# Fitting a minibinder to a VapC toxin

How does a small protein grip a surface where hydrophobic side chains lie among charged ones? It has to cover the nonpolar atoms closely while leaving each nearby charge with either water or a partner. That is the problem posed by a mostly helical site on our target, a VapC family toxin from a type II toxin-antitoxin system of Nocardia.

Target sequence: MSFLLDTNIVSELRKSEDRRDRNVDRWARDLSPSDTYLSVITLLELRAGIENKRRCDPAQARALDHWLNDGVLPTYAGRVLDIDQRVAEIAARLHVPHRRPAHDALIAATATAYGLTLATRNAADFRPMGITFVNPWEEN

Starting minibinder, 91 residues: SNVSLQDIKKDLNLTDEDTQAIAHLIFIGIDAEEFFEEYEIIKKKKNSEGQEELKELFKKVYEELKEKGKLSKEDAKKFMKEMKEIRKKYQ

Folding the sequences together gives this model.
Amino acid sequence: MSFLLDTNIVSELRKSEDRRDRNVDRWARDLSPSDTYLSVITLLELRAGIENKRRCDPAQARALDHWLNDGVLPTYAGRVLDIDQRVAEIAARLHVPHRRPAHDALIAATATAYGLTLATRNAADFRPMGITFVNPWEEN
Amino acid sequence: SNVSLQDIKKDLNLTDEDTQAIAHLIFIGIDAEEFFEEYEIIKKKKNSEGQEELKELFKKVYEELKEKGKLSKEDAKKFMKEMKEIRKKYQ
């Protein structure tokens, strides 16, 4: 089974063992990196979060820079999925009949286009979009 | 720290594979700031024996990844402990 990791999963996996949710830790323990993918939207959100952190905590932002540039990006080389025409067209349909948060629609459309299961904490946000997802924070 | 993993790759003449294995440890459990600080201390001493031991440690991580197909949080903890031992030995 292959997963598209939402931003909240990636951020949780960065946390030290004593701060990480135990259900997420158990779920992630058996994953191979080769079974996981990122959306380019997830990279956008991570970088934007780091730039915002830099405003109030430059030292933490530098640590996150290293984690993103030297951990995440090399790990996912070749497994970061772009927003192409097919993804954009799928996302457009998700905005009907109800307008969706733009990033969520693009992430959901990416999962659909590539036949991936979305891993996210925000299951309630994605449930109305009718995609296959898992919430690793929930006991299973 | 201004040092990147690519700088370390050049400094120690690492393969792409060895570098990729360390990137994975940084992703899953290594405190990136701590890792780069330890490296800077080892580099500052300009001790070829310490750098060679560190290169061998990176190679060992890749060999573990290749054999098992994944790395764990325990592997990350072990790596950092061994790296600190190298730093102390040549400090």

All structures and changes in binding here come from computation, not from experiment.

At the start, the binder's second helix lies across the target from Trp67 to Tyr76 and also reaches the target's Pro33. Its third helix meets target His66, and its fifth faces target Glu17 and Arg20. Each variant is made from, and compared with, the best design so far, which we call the reference.

## The second helix

What happens with H24Y, which puts tyrosine in place of a histidine on the binder's second helix?

Prediction: The variant ranks higher and becomes the reference. Histidine rests against target Pro33. Tyrosine keeps that contact, extends to target Thr75 and forms a backbone hydrogen bond with it. Its larger ring plausibly covers more of the surface between the two.

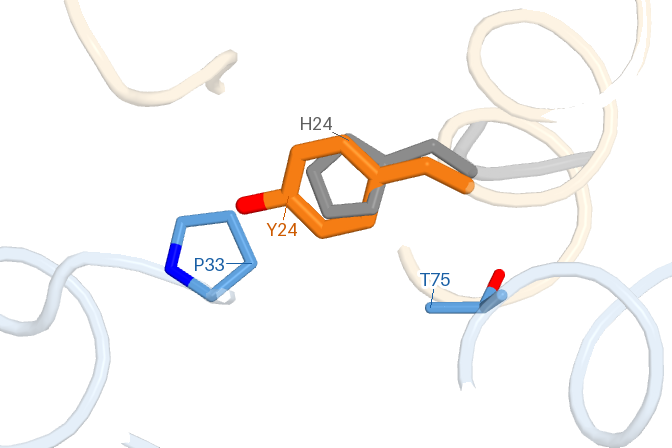
H24Y beside target Pro33 and Thr75, with the old side chain in gray, the new one in orange and target residues in blue. In every panel, a dashed line is a polar contact in that particular model; some don't hold up in repeat predictions, and the text doesn't count them.

One turn along that helix, what does F27I do by exchanging one hydrophobic side chain for another?

Prediction: It ranks far lower, so Phe27 stays. The phenylalanine nestles among target Trp67, Gly71, Val72 and Tyr76, with a backbone hydrogen bond to Trp67. With isoleucine, the binder cannot be placed reliably, leaving no contacts to compare. A shorter side chain that branches next to the backbone may be unable to reach into this patch.

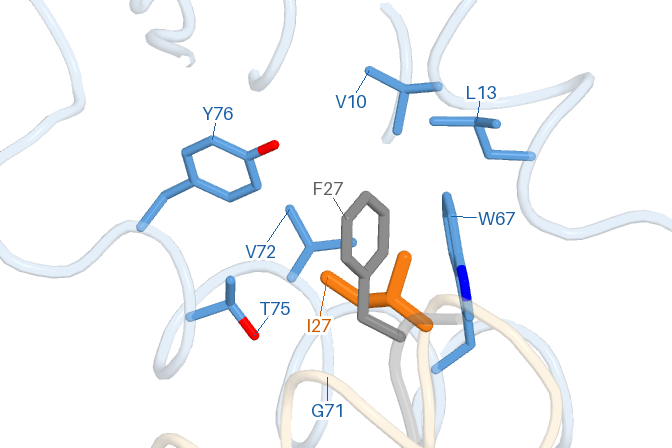
F27I among target Trp67, Gly71, Val72 and Tyr76.

## The fifth helix and the charged rim

How does the binder fare with K73S, a change from lysine to serine in its fifth helix?

Prediction: It is expected to bind better, and K73S is carried forward. The lysine lies against target Arg20, bringing positive charges together. Serine instead hydrogen bonds to that arginine and touches target Glu17. Elsewhere, binder Ile28 gains a backbone hydrogen bond to the same arginine, and binder Phe27 reaches target Val10 and Leu13. Relieving the repulsion probably lets this side of the binder settle closer.

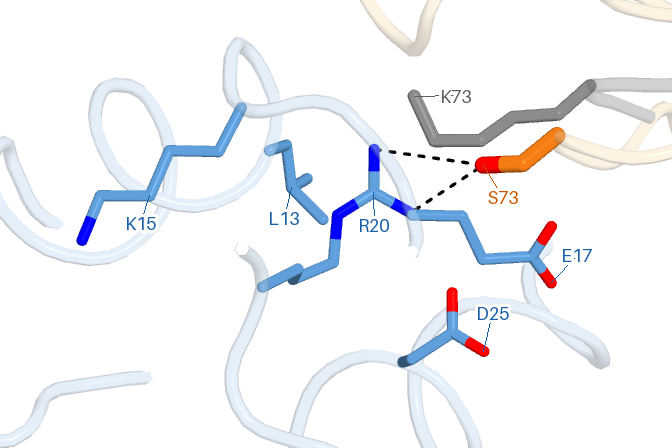
K73S near target Leu13, Glu17 and Arg20.

## Around target Asp70 and Ala63

What should we expect from A23S/I26L/G69S, with two mutations in the second helix and one in a binder loop?

Prediction: The combination ranks lower and is dropped. Binder Ser23 adds a hydrogen bond to the backbone of target Asp70, but neither it nor binder Leu26 keeps the earlier contact with target Gly71. In the loop, serine loses glycine's backbone hydrogen bond to target Ser32. Binder Gln20 also loses its bonds to the target backbone at Pro74 and Thr75. The fit seems looser, though we cannot blame any single mutation.

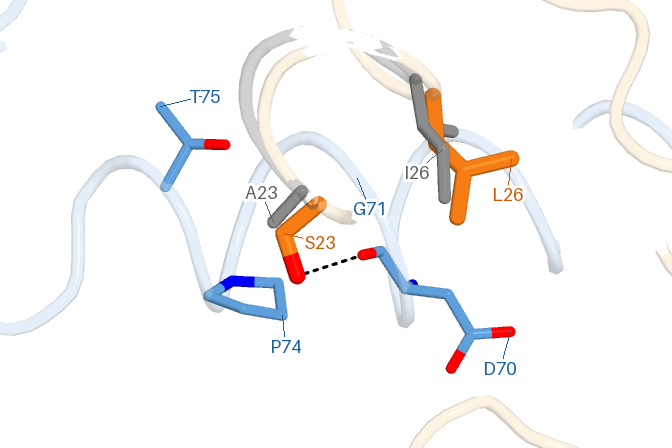
A23S/I26L facing target Asp70, Gly71, Pro74 and Thr75.

In the binder's first helix, what comes of L5M?

Prediction: The ranking hardly moves, and Leu5 remains. Leucine and methionine both lie against target Asp70 and make a backbone hydrogen bond to it. Binder Ile26 loses contact with that aspartate, apparently at little cost.

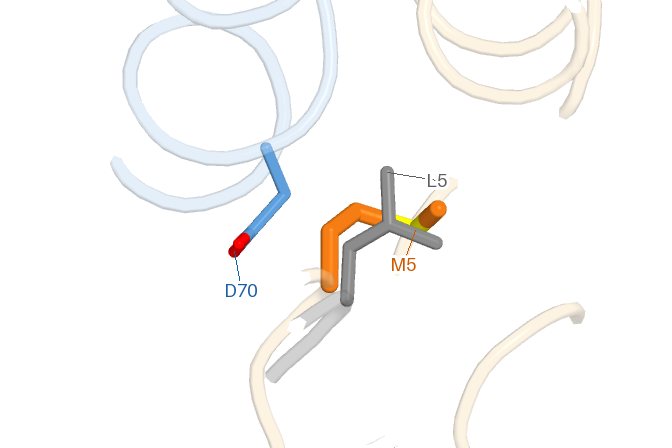
L5M next to target Asp70.

And E33V, which removes a negative charge from the binder's third helix?

Prediction: This variant is about level with the reference and is not adopted. Valine touches target Ala63 just as glutamate does, suggesting that the contact needs no charge. Some contacts lapse elsewhere, including binder Phe27 with target Val10, without a clear effect.

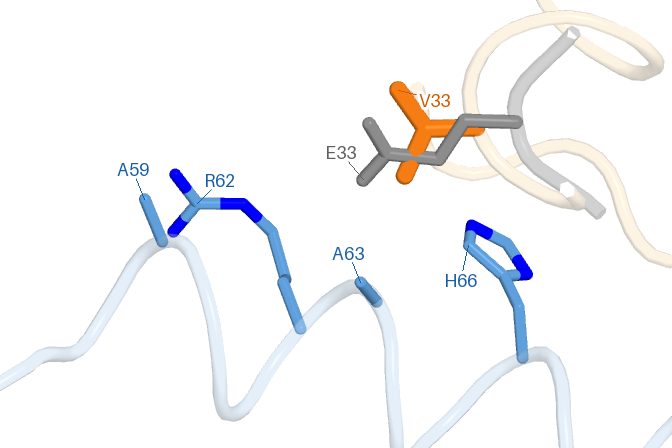
E33V near target Arg62, Ala63 and His66.

## The middle of the interface

Returning to the second helix, what follows from F27M, which replaces the ring with a flexible, sulfur-containing chain?

Prediction: Binding is predicted to improve, and Met27 joins the reference. Methionine keeps the backbone hydrogen bond to target Trp67 and the contacts with target Gly71, Val72 and Tyr76. It adds target Thr75 but gives up packing against target Val10, Leu13 and Trp67, so contacts alone do not explain the gain. Perhaps an unbranched chain reaches farther than isoleucine and adapts more readily than phenylalanine.

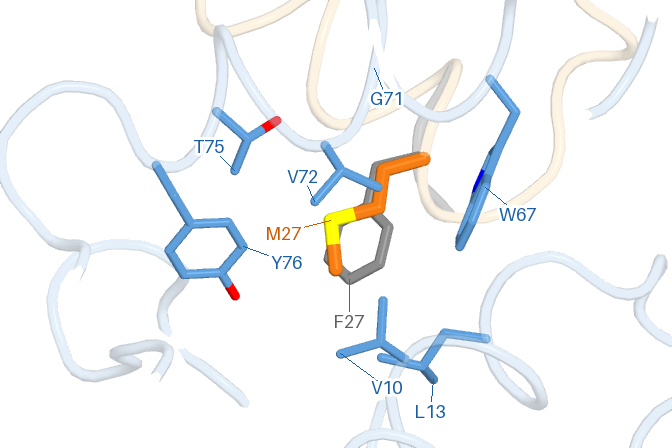
F27M among target Val10, Leu13, Trp67, Gly71, Val72, Thr75 and Tyr76.

What does A23H do, one turn earlier on the same face?

Prediction: This design ranks far below the reference, which keeps Ala23. The alanine sits against target Gly71 and Pro74, with a backbone hydrogen bond to target Thr75. Histidine yields no trustworthy bound arrangement. Because glycine has no side chain, helices can approach closely there, and a gap that suits a methyl group probably cannot hold a ring.

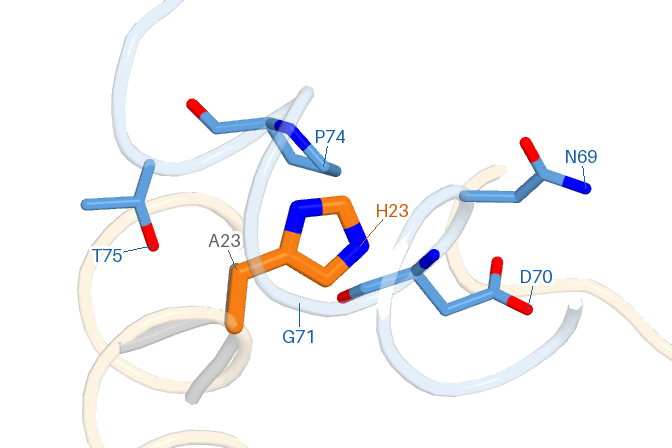
A23H, laid onto the earlier design's pose, beside target Asp70, Gly71, Pro74 and Thr75.

Next door to binder Met27, how does I28Y turn out?

Prediction: It is modelled to bind much worse, and Ile28 is retained. Tyrosine preserves the backbone hydrogen bond to target Arg20 and newly touches target Leu13. Farther along the helix, however, binder Gln20 and Tyr24 lose their packing with target Thr75. The bulky ring may shift the helix in a way that new peripheral contacts, such as binder Lys70 with target Arg29, cannot repay.

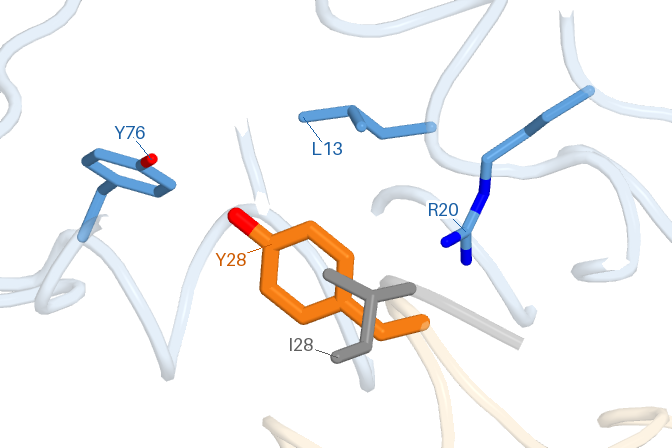
I28Y near target Leu13, Arg20 and Tyr76.

## The third helix and the edges of the site

With Met27 now in the binder, what does E33V do?

Prediction: Again the rank is essentially unchanged, and Glu33 stays. Here glutamate only grazes target Arg62, Ala63 and His66. Valine settles against that alanine, and binder Phe36 gains contact with the histidine, but neither brings an evident advantage.

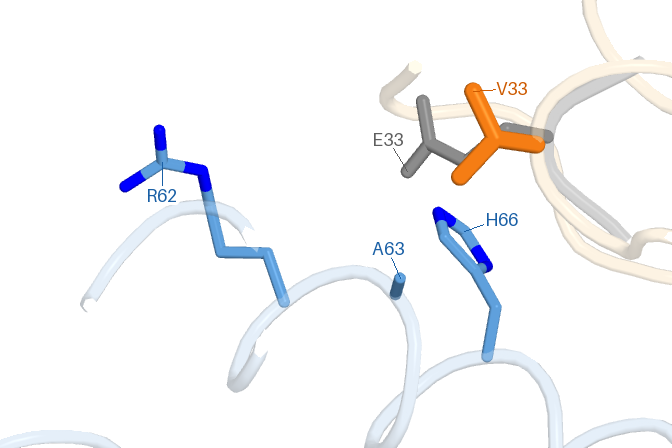
E33V opposite target Arg62, Ala63 and His66.

What about A32P/F36L/S72T, which alters two third-helix positions and the loop before the fifth helix?

Prediction: The variant ranks higher, and all three mutations enter the reference. Binder Pro32 keeps alanine's contact with target His66 and adds target Trp67. Binder Leu36 lies against that histidine, whereas phenylalanine touches target Asp70. Binder Thr72 meets target Arg29, where serine has no steady partner. Meanwhile, binder Leu5 reaches target Pro74, and binder Gln20 switches a hydrogen bond from the target backbone at Thr75 to Ala77. Better packing along the edges may explain the gain, but the individual contributions cannot be separated.

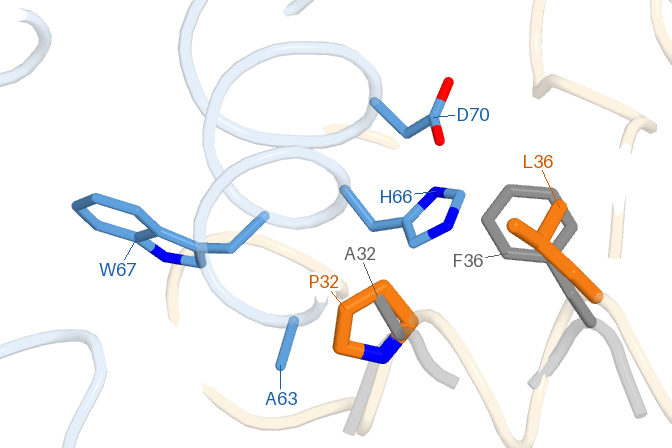
A32P/F36L beside target Ala63, His66, Trp67 and Asp70.

Suppose each of the first three helices receives a methionine, as in L5M/I28M/E33M. What then?

Prediction: Computed binding is worse, and the set is discarded. Binder Met5 holds on to target Asp70 but loses leucine's contact with target Pro74, while binder Gln20 loses its bond to target Ala77. Binder Met28 adds contact with target Leu13, as tyrosine does there, and binder Met33 touches the same residues as glutamate. The losses may outweigh the gains, though we cannot tell which mutation is responsible.

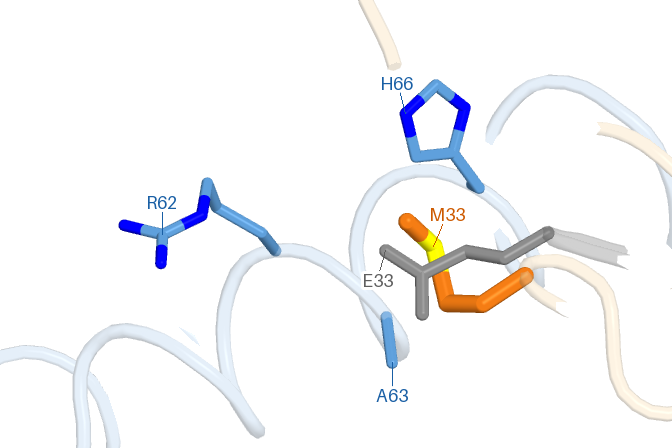
E33M near target Arg62, Ala63 and His66.

How does reversing the charge at that third-helix position, through E33R, affect the design?

Prediction: It ranks lower, so the glutamate is kept. Glutamate contacts target Ala63 and His66, whereas arginine retains only the histidine. Since neutral valine is tolerated in earlier variants, losing the acid is an unlikely explanation. Placing a long, positive side chain near target Arg62 is a more plausible one.

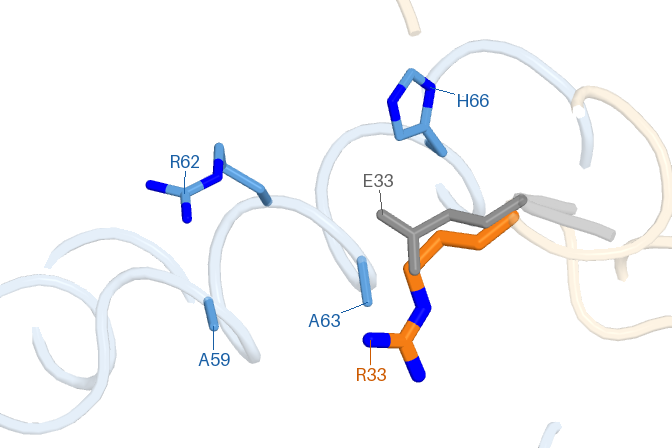
E33R facing target Ala59, Arg62, Ala63 and His66.

In the loop before the fifth helix, what is the effect of T72W?

Prediction: The two designs rank about equally, and Thr72 remains. Threonine touches only target Arg29. Tryptophan spreads across target Arg20, Asp25, Ala28 and Arg29 and hydrogen bonds to the aspartate. These added contacts bring no clear benefit, perhaps because displacing water from such a polar surface costs as much as covering it returns.

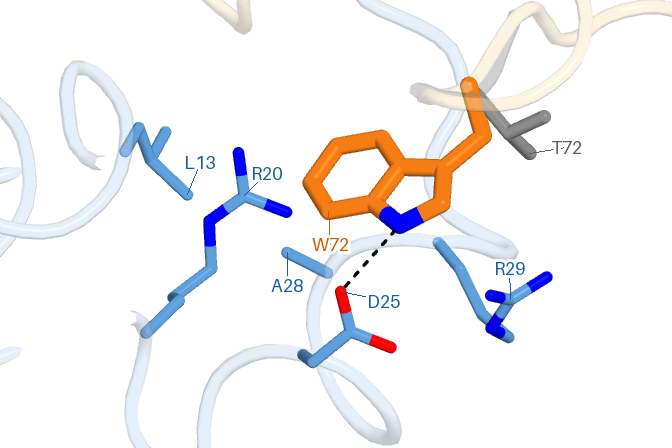
T72W beside target Arg20, Asp25, Ala28 and Arg29.

What if L36A trims a third-helix side chain to a methyl group?

Prediction: Little changes in predicted binding, and the reference keeps Leu36. Alanine only brushes target His66, on which leucine rests. Binder Glu33 gains a hydrogen bond to that histidine while leaving target Ala63. Either this compensates, or the leucine contributes little.

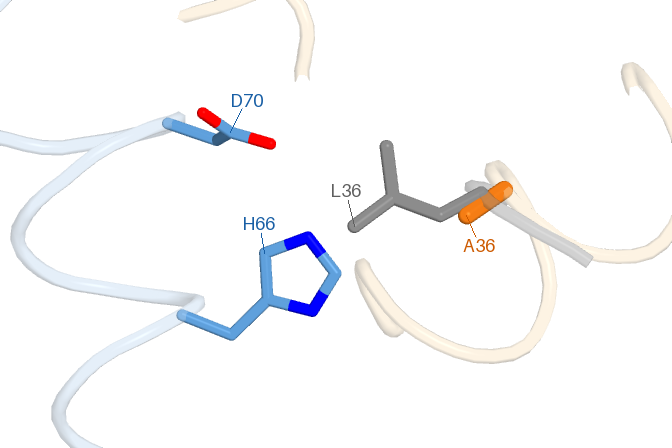
L36A near target His66 and Asp70.

## Between target Pro33 and Thr75

Back on the second helix, where does Y24D leave the design?

Prediction: It falls far below the reference and is set aside. Tyrosine spans target Pro33 and Thr75, but with aspartate no dependable model of the complex emerges. A short, charged side chain would probably cover that surface poorly and be costly to remove from water.

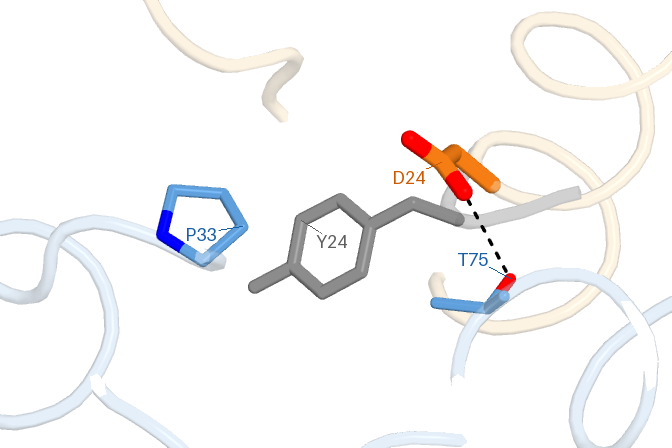
Y24D with target Pro33 and Thr75.

How does Y24L compare, with an aliphatic side chain in the same place?

Prediction: Leucine ranks lower, and Tyr24 stays. It keeps the contacts with target Pro33 and Thr75, including the backbone hydrogen bond, so its own partners do not explain the result. Elsewhere, contacts shift: binder Leu5 leaves target Pro74, binder Glu33 leaves target His66, and binder Gln20 bonds to target Thr75 instead of Ala77. A broad ring may seat the helix better.

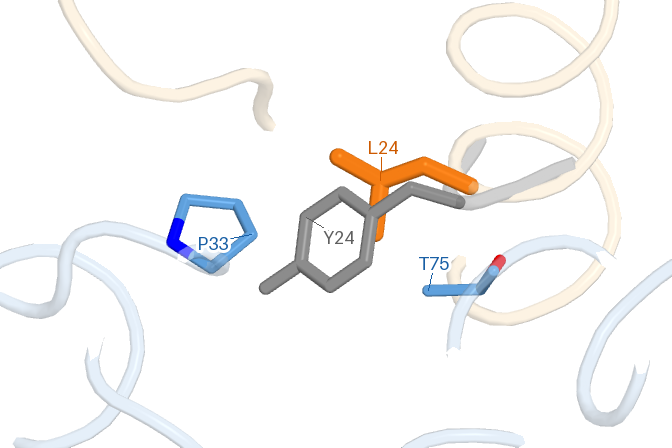
Y24L with target Pro33 and Thr75.

## The whole interface

The best design overall carries H24Y/F27M/A32P/F36L/S72T/K73S. It ranks far higher than the starting design, and its interface is predicted with confidence.

Final sequence: SNVSLQDIKKDLNLTDEDTQAIAYLIMIGIDPEEFLEEYEIIKKKKNSEGQEELKELFKKVYEELKEKGKLTSEDAKKFMKEMKEIRKKYQ

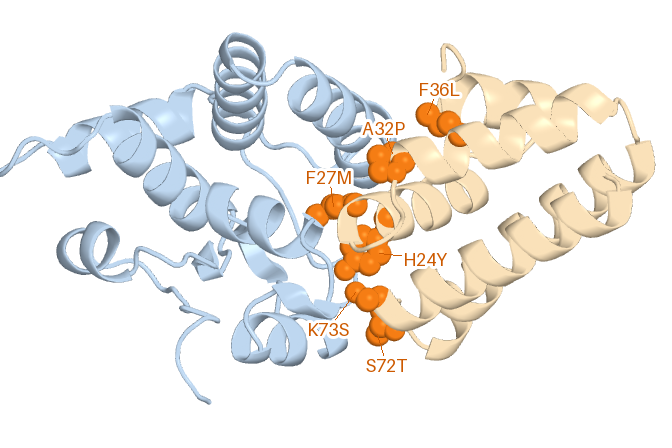
The final complex, with the target in pale blue, the binder in pale orange and side chains that differ from the start as orange spheres.

What, then, does this target want from a binder? The predictions favor a closely fitted second helix, carried by binder positions 23, 24 and 27. They prefer a small alanine at 23 against target Gly71, tyrosine at 24 across target Pro33 and Thr75, and a long, flexible methionine at 27 beside target Val72 and Tyr76. They disfavor a ring at 23, an acid at 24, a short branched chain at 27, and tyrosine in place of isoleucine at 28.

Around that center, the predictions favor a small, neutral hydrogen-bonding residue at binder position 73, and they argue against positive charge there or at 33, both near target arginines. Binder Pro32, Leu36 and Thr72 are supported only as a group, and the last two tolerate substitution. Extra contact along the polar edge brings little predicted benefit by itself, so shape at the center and compatible charge at the rim deserve attention first.